The target is a replication initiation factor domain-containing protein from Gammaproteobacteria.

Target sequence, possibly one domain of the protein: MDYHVTRADACVDWVEEGLFDSLSAHLIAYAKDNGISINQQGDWARGQARTLYLGSPQSPVRICLYEKGYEQGGGAPLDWTRLEVRVKPK

Starting nanobody, numbered sequentially along the chain like the target: QVQLQESGGGLVQAGGSLRLSCTTSGLTDRIRAISWFRQAPGEEREFVGAIIVSNGATDYADSVKGRFTISRDNAKNTFYLQMNSLKTEDTAVYYCAADVPDEDDIGKHYYYWGQGTQVTVSS

Here is the predicted structure of the unmutated complex.
């Protein structure tokens, strides 16, 4: 018996100055207007190594936006933004 | 599982050039980015630059910007670090690393590392 578990995940990367700031602001505003849970990690006061989650871990759709460059180490912040989207079946 | 092997290191005179290679094998379709790092004796590992596999975008540490260029082989299993205008400060072991997203945990990744190749720049 074959089981089909359909999970649609996307991972998109950009190297673009200012993109994290603009995209995170839009996503936060959208989440607030629509009652979507928000979790912000990292140093948002200084704009360093930030991660934004939309949706709870149990949500059928969850979004993660983060400053990928800080995960590389070495102290050189990059304009590297990564967006991940997870869509669960059921 | 991804394996990486660096090659092309050696001794070079200051002002010279050297090209490093990073050959990838295994489940390479899952790699989202290749990064280069370097480590001099007694120092922390330092980010050098990265290339985004899907679109070829690159970014570099300020210390190498304009001198180093990352590129990819058309066969898409080898990545290069072209190092021009080398300085004695560039002496280090150079590593490539593959960024592979976790299948289950959004926002988490596995990093696979090569064993490194020595670059020595003499004055």
């Amino acid at each position: 018996m074959d089981y089909h578990v359909t999970r649609a995940d996307a991972c998109v990367d950009w190297v673009e100055e200012g993109l994290f700031d603009s995209l995170s602001a839009h996503l936060i505003a959208y989440a607030k207007d629509n009652g979507i849970s928000i979790n912000q990690q990292g140093d948002w006061a200084r704009g360093q190594a930030r991660t934004l989650y939309l949706g709870s871990p149990q949500s059928p759709v969850r979004i993660c936006l983060y400053e990928k460059g800080y995960e590389q180490g070495g102290g050189a912040p990059l304009d590297w933004t990564r967006l991940e989207v997870r869509v669960k079946p059921k | 599982q991804v394996q990486l092997q660096e090659s092309g290191g050696g001794l070079v005179q200051a002002g010279g050039s050297l090209r490093l290679s990073c050959t990838t094998s295994g489940l390479t379709d899952r790699i989202r980015a290749i990064s280069w790092f370097r480590q001099a004796p007694g120092e922390e590992r330092e980010f050098v630059g990265a290339i985004i596999v899907s679109n070829g975008a690159t970014d570099y540490a300020d210390s190498v910007k304009g001198r180093f260029t990352i590129s990819r082989d058309n066969a898409k299993n080898t990545f290069y670090l072209q190092m021009n205008s080398l300085k004695t400060e560039d002496t280090a072991v150079y590593y490539c690393a593959a960024d592979v997203p976790d299948e289950d945990d959004i926002g988490k990744h596995y990093y696979y590392w090569g064993q490194g190749t020595q670059v020595t720049v003499s004055s």

All structures and binding outcomes here are computer predictions, not measurements.

One would expect the first variant, with G107A and Y111T in the nanobody's CDR3, to bind far more weakly than the starting design. The backbone of G107 hydrogen-bonds to target E84, and Y111 hydrogen-bonds to target K68. Alanine restricts the backbone, while threonine probably lacks tyrosine's reach. The variant has no reliable docked position, so neither substitution can be singled out, and the starting design remains the incumbent.

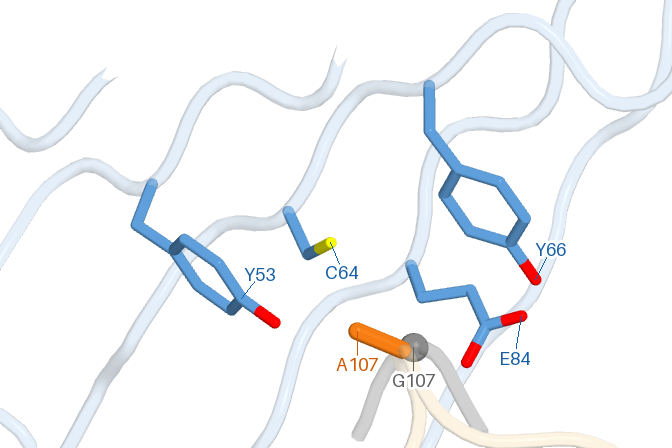
G107A near target Y53, C64, Y66 and E84, with the old side chain gray, the new one orange and target residues blue. The close-ups each come from a single predicted structure, whose polar contacts are dashed; a bond that most other predictions lack is treated as absent in the text.

Engineered into the incumbent, D59A in CDR2 and D104R in CDR3 roughly preserve predicted binding. D59 rests against target V15 and L78, and alanine against V15 and P77. D104 forms a salt bridge with target R7, which the like-charged arginine only grazes. Either that bridge contributes little or the removal of a carboxylate from nonpolar surroundings offsets its loss. The incumbent stays.

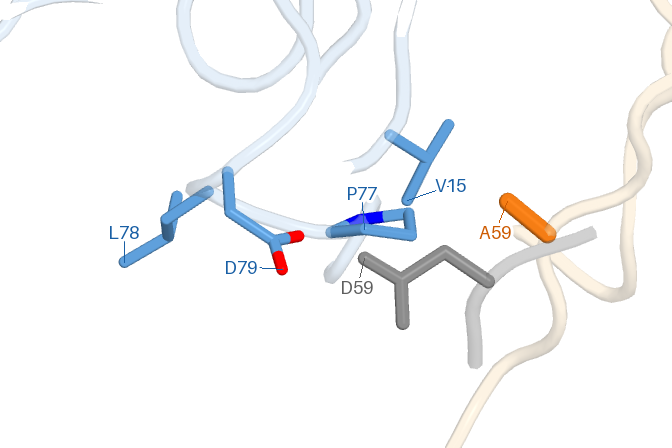
D59A with target V15, P77, L78 and D79.

With D99A and G107I, both in CDR3, the predicted affinity is far lower than the incumbent's. D99 forms salt bridges with target K68 and R82, which alanine cannot do, and isoleucine puts a branched side chain where G107 bonds to target E84. Either could account for the lack of a dependable complex. Neither is kept.

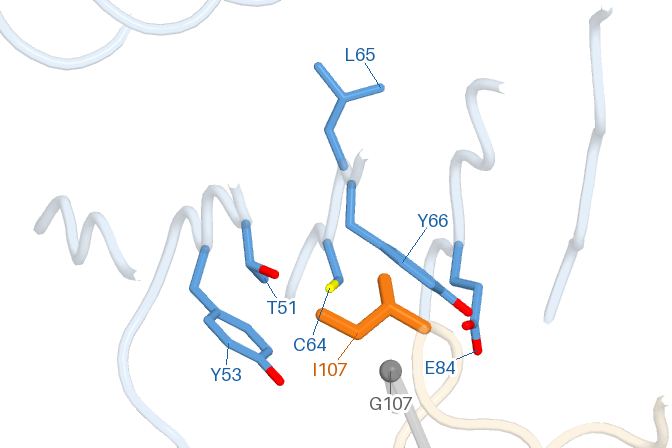
G107I, laid onto the earlier design's pose, with target T51, Y53, C64, L65, Y66 and E84.

The next variant is built from the incumbent with S35D in CDR1 and Y111I in CDR3. It is predicted to be much the weaker binder. S35 lightly brushes target Q72 and W80, and a charge there may be hard to solvate. Isoleucine cannot reproduce the hydrogen bond from Y111 to target K68. No trustworthy arrangement emerges, and the variant is dropped.

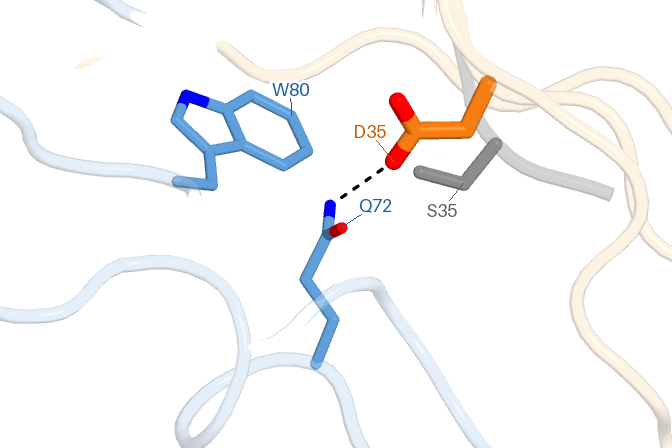
S35D with target Q72 and W80.

One would expect I52L in CDR2 with K108Q in CDR3 to bind more weakly than the incumbent. I52 lies against target D13 and W80, and leucine extends this contact to W14 and V15. Lysine and glutamine at 108 both merely skim target E84, although losing the positive charge may remove some attraction. Binder F47 and D59 also shift from target L78 toward P77. The contacts offer no clear cause, and the incumbent stands.

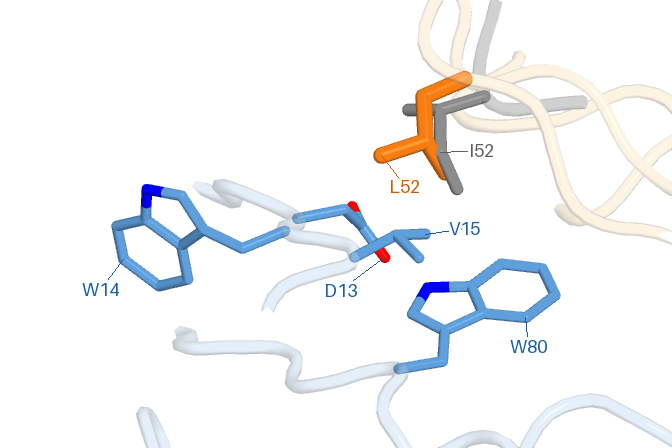
I52L with target D13, W14, V15 and W80.

Introduced together into CDR2, I52L and D59G leave predicted binding about where it is. Leucine again spreads across target D13, W14, V15 and W80, whereas glycine retains only a trace of aspartate's contact with target V15 and L78. The salt bridge from binder D104 to target R7 also lapses. Leucine at 52 thus appears tolerable, at least with this partner, but the pair is not adopted.

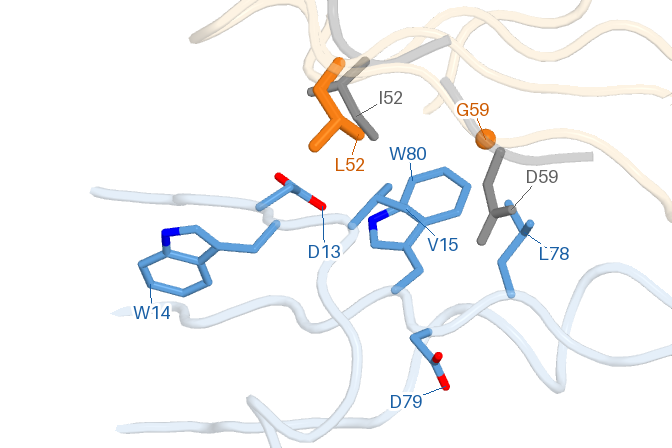
I52L and D59G with target D13, W14, V15, L78, D79 and W80.

For I52K in CDR2 with H109I in CDR3, the computed affinity falls far below the incumbent's. Lysine might complement target D13, but it brings a charge to a position that also covers the ring of target W80. H109 rests on target Y66 and hydrogen-bonds to it, a bond isoleucine's side chain cannot make. With no credible complex to inspect, the cause is unresolved, and both are discarded.

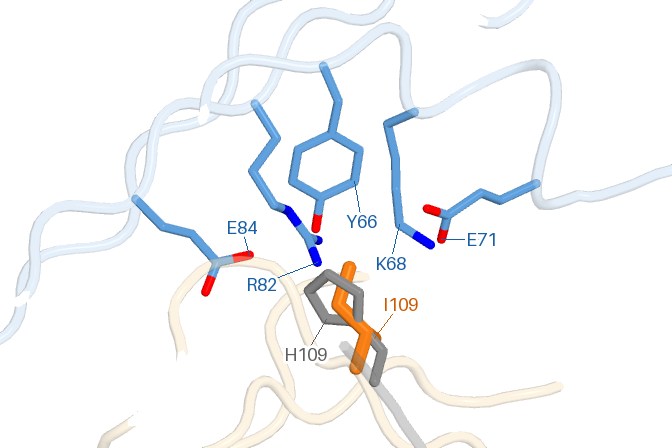
H109I, laid onto the earlier design's pose, with target Y66, K68, E71, R82 and E84.

A variant carrying P101E and G107H in CDR3 is predicted to be a far weaker binder than the incumbent. P101 has only marginal contact with target C11 and R82, but its ring may help shape the loop. Histidine adds bulk where G107 meets target E84. The nanobody finds no convincing placement, possibly because the loop is disturbed, and the incumbent is unchanged.

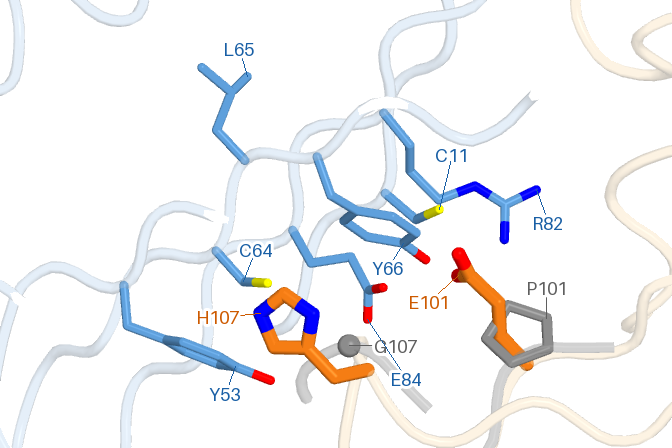
G107H and P101E, laid onto the earlier design's pose, with target C11, Y53, C64, L65, Y66, R82 and E84.

One would expect D59H in CDR2 with K108H in CDR3 to bind more tightly than the incumbent. H59 keeps aspartate's contact with target V15 but leaves L78, and H108 lightly touches target Y53 as well as E84. Framework F47 moves from target L78 onto the loop residues G75, A76 and P77, while binder I52 loses target W80. A largely uncharged ring may suit V15 better than a carboxylate, though the gain belongs to the pair. This variant becomes the incumbent.

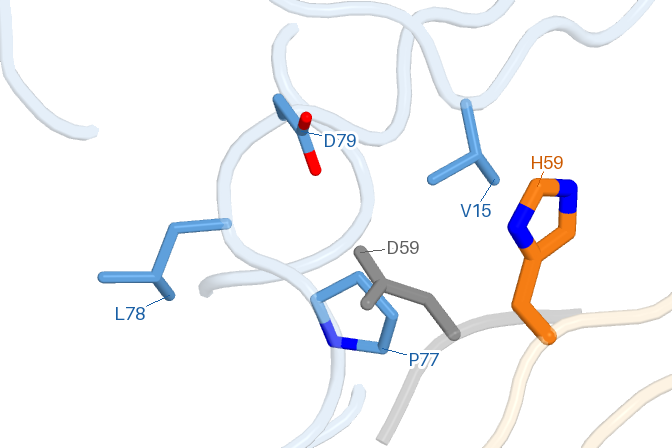
D59H with target V15, P77, L78 and D79.

Placed in the new incumbent's CDR3, D99L and I106V greatly loosen predicted binding. Leucine cannot form the salt bridges of D99 with target K68 and R82. I106 nestles against target Y53 and two strand segments, R62 to C64 and E84 to R86, with a backbone hydrogen bond to Y53. The smaller valine may fill this site less well. The complex is too uncertain to separate these effects, and the pair is rejected.

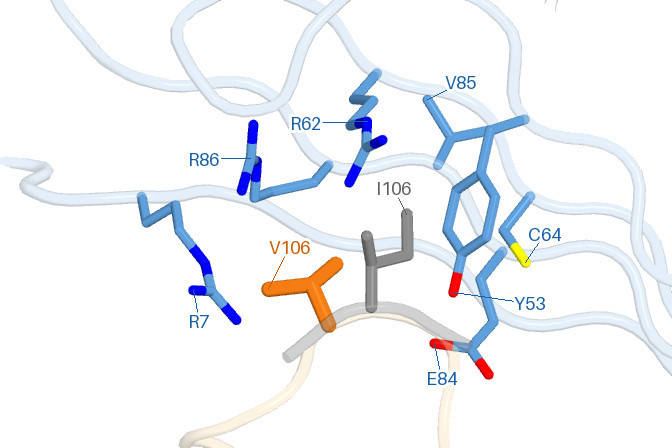
I106V, laid onto the earlier design's pose, with target R7, Y53, R62, C64, E84, V85 and R86.

With D104Y and I106S in CDR3, affinity is again computed to be far lower. Tyrosine removes the charge that pairs with target R7, and serine replaces the extensively engaged isoleucine with a small polar group. No reliable binding mode results. Since the R7 bridge has already proved dispensable in other variants, I106S is the likelier cause. The incumbent holds.

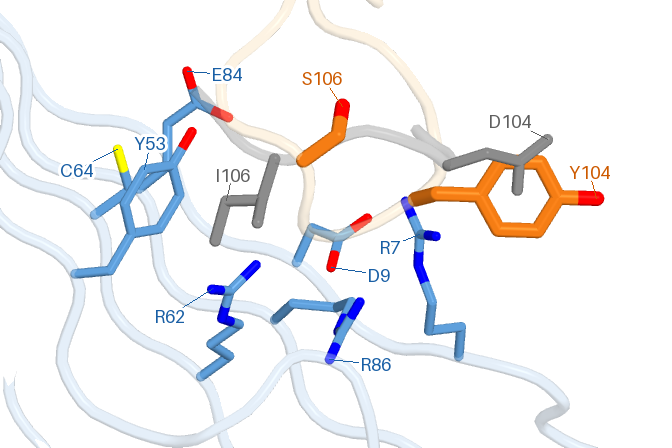
I106S and D104Y, laid onto the earlier design's pose, with target R7, D9, Y53, R62, C64, E84 and R86.

Built from the incumbent, the CDR3 variant with D102N and G107N is the weaker binder by a wide predicted margin. D102 only skirts target R7, although neutralizing it could weaken a longer-range attraction. Asparagine at 107 adds a polar side chain beside the backbone bond to target E84. The model cannot place this variant with assurance, and it is set aside.

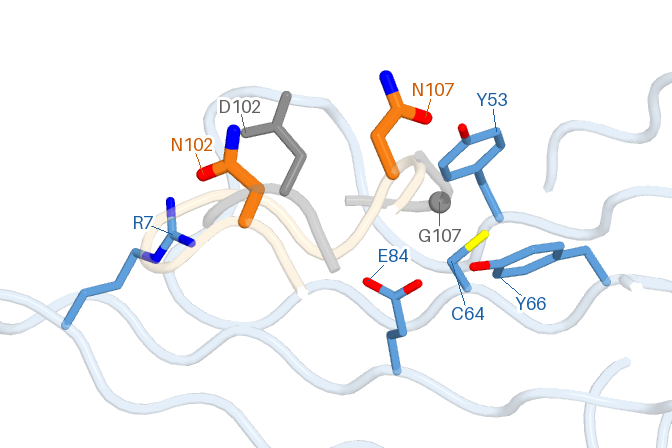
G107N and D102N, laid onto the earlier design's pose, with target R7, Y53, C64, Y66 and E84.

One would expect E103D with G107D, both in CDR3, to bind far more weakly than the incumbent. E103 bonds to target R7 through its backbone, which a shorter side chain could in principle still do. Aspartate at 107 would bring a negative charge near target E84, making repulsion a plausible explanation, though there is no dependable structure to confirm it. Neither substitution is retained.

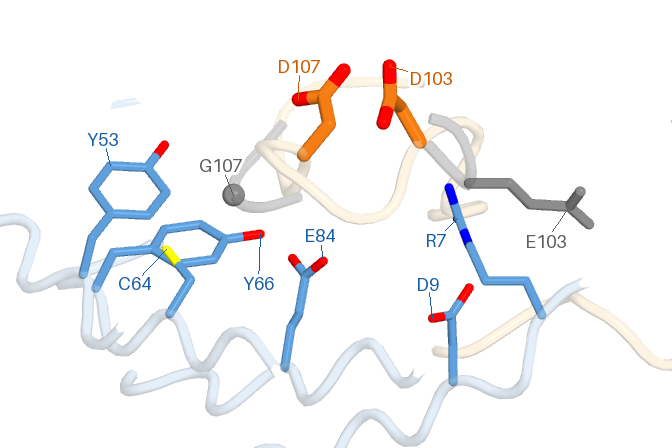
E103D and G107D, laid onto the earlier design's pose, with target R7, D9, Y53, C64, Y66 and E84.

Engineered into the incumbent, A50P in CDR2 and P101I in CDR3 loosen predicted binding. Proline at 50 lies against target W80 as alanine does. Isoleucine at 101 exchanges faint contacts with target C11, R82 and E84 for a firmer one with D9, a poor partner for a hydrocarbon. Binder D105 gains a salt bridge to target R62, but D104 loses its bridge to R7 and I106 no longer leans on Y53. Moving prolines may reshape the backbone unfavorably. The incumbent remains.

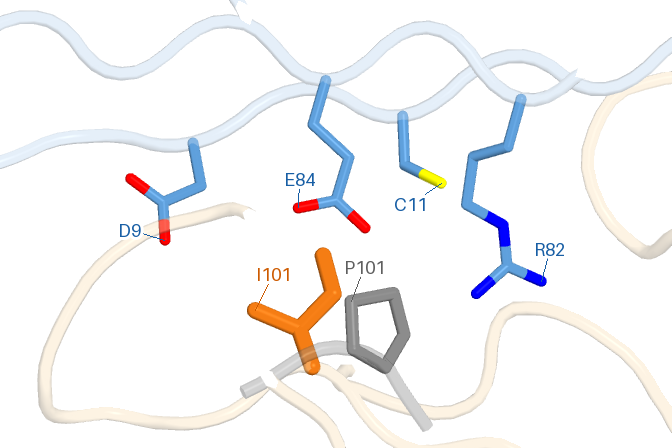
P101I with target D9, C11, R82 and E84.

With H59G in CDR2 and H108I in CDR3, predicted affinity is lower than the incumbent's. Glycine gives up most of the contact with target V15, and isoleucine loses the light touch on target Y53 while still grazing E84. Framework F47 slips from target G75 and A76 back to L78, and its backbone hydrogen bond moves from G74 to G73. This partly reverses the shift that accompanied the histidines and may explain the decline. Both histidines stay.

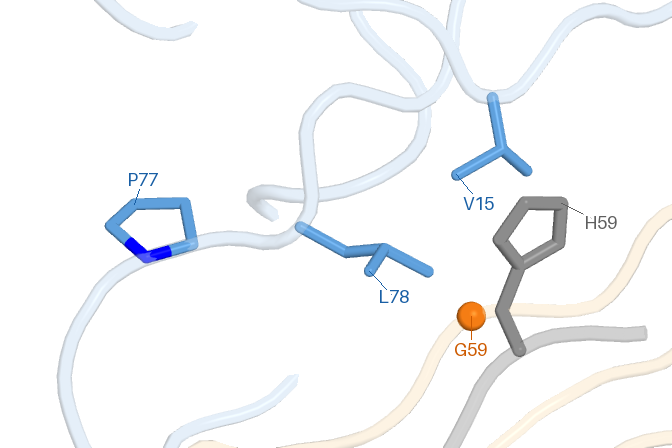
H59G with target V15, P77 and L78.

The variant with I34V in CDR1 and H109P in CDR3 is predicted to be much the stronger binder. Neither residue at 34 makes lasting contact with the target. H109, which in this incumbent rests against target K68, gives way to a proline seated against Y66 and E71. Binder Y111 now also lies against target E71 and hydrogen-bonds to it. Proline may hold the loop in a shape that fits here, although an indirect contribution from valine cannot be excluded. Both are carried into a new incumbent.

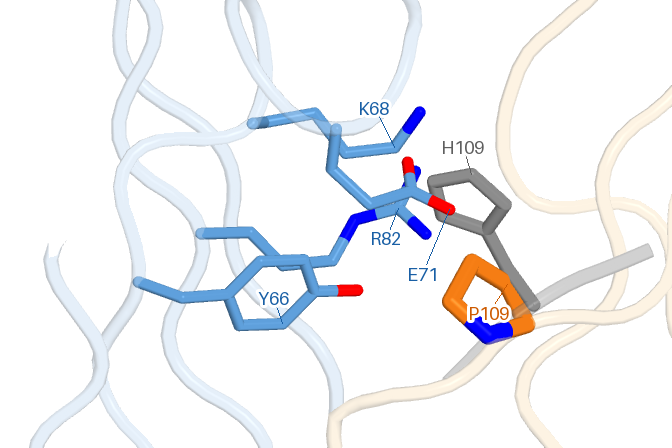
H109P with target Y66, K68, E71 and R82.

One would expect H59M in CDR2 with G107W in CDR3 to bind about as tightly as this incumbent. Methionine reaches beyond target V15 to P77 and W80. Tryptophan trades glycine's backbone bond to target E84 for broad contact with Y53, R62, I63, C64, E84 and R86, much of it the site occupied by binder I106. The backbone bond of I106 moves from target Y53 to R86, and binder D105 gains a salt bridge to K88. Position 107 can therefore take a large residue, perhaps because this ring pays for rearranging the loop, or because P109 is now present. With no net gain, the incumbent stays.

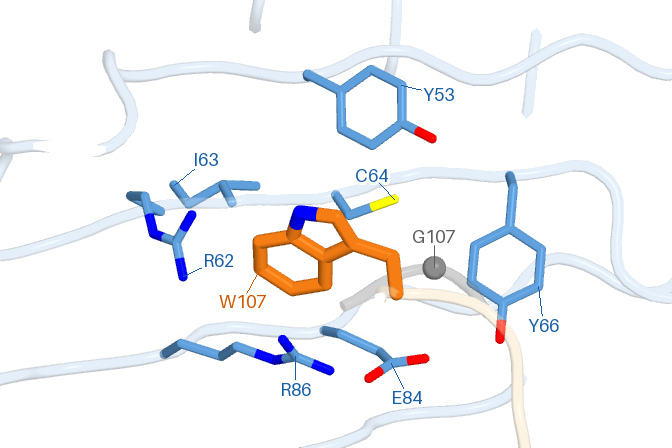
G107W with target Y53, R62, I63, C64, Y66, E84 and R86.

Added to the incumbent, A33S in CDR1 and D104Q in CDR3 tighten predicted binding. A33 sits against target W80, whereas serine only brushes W80 and R82. D104 by now scarcely meets target R7, and the same holds for glutamine. Binder D99 also loses its salt bridge to target K68. The contacts do not explain the improvement, but the variant becomes the incumbent.

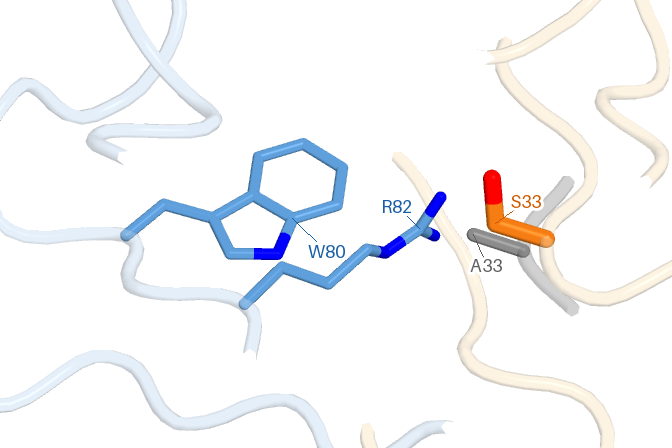
A33S with target W80 and R82.

With D102F and D105Y in CDR3, the modelled affinity is lower than the incumbent's. D102 makes a backbone hydrogen bond to target R7, and D105 forms salt bridges with target R62 and R86. Neither aromatic replacement keeps a steady hold on the target, and binder R32 also loses its bridge to target E84. This arginine-rich surface seems to prefer carboxylates to rings at these positions, and the pair is not kept.

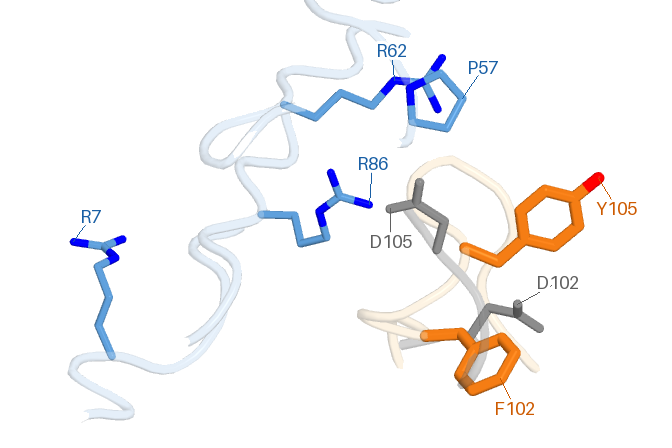
D105Y and D102F with target R7, P57, R62 and R86.

The best design overall carries A33S, I34V, D59H, D104Q, H108 in place of K108, and H109P. Its modelled interface is confident, and it is predicted to bind far more tightly than the starting nanobody.

Final sequence: QVQLQESGGGLVQAGGSLRLSCTTSGLTDRIRSVSWFRQAPGEEREFVGAIIVSNGATHYADSVKGRFTISRDNAKNTFYLQMNSLKTEDTAVYYCAADVPDEQDIGHPYYYWGQGTQVTVSS

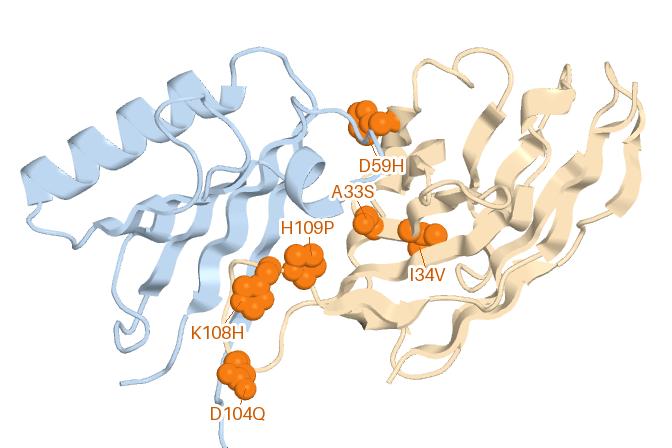
The final complex, with the target pale blue, the binder pale orange and side chains that differ from the start as orange spheres.

The predictions favor a binder whose CDR3 sets a substantial hydrophobic side chain, I106, against the target strands bearing R62 to C64 and E84 to R86. Glycine at binder 107 allows a backbone bond to target E84, and tryptophan is the only replacement seen in a variant that holds its ground. Acidic residues at binder 99 and 105 suit target R82, R62 and R86, while the backbone at 102 and 103 engages R7, and 104 needs no charge. Proline at binder 109, accompanied by valine at 34, brings the largest predicted gain, with Y111 supplying hydrogen bonds to target K68, E71 and Q72.

Outside CDR3, the favored arrangement has binder A50 and I52 covering target W80, H59 against V15, and framework F47 along the target's G74 to P77 loop. The predictions argue against shrinking binder I106, removing the carboxylates at 99 or 105, replacing Y111 with a short side chain, or putting a charge at 52 or 107. Because every substitution is tested with a partner, these preferences are inferences about combinations rather than isolated effects.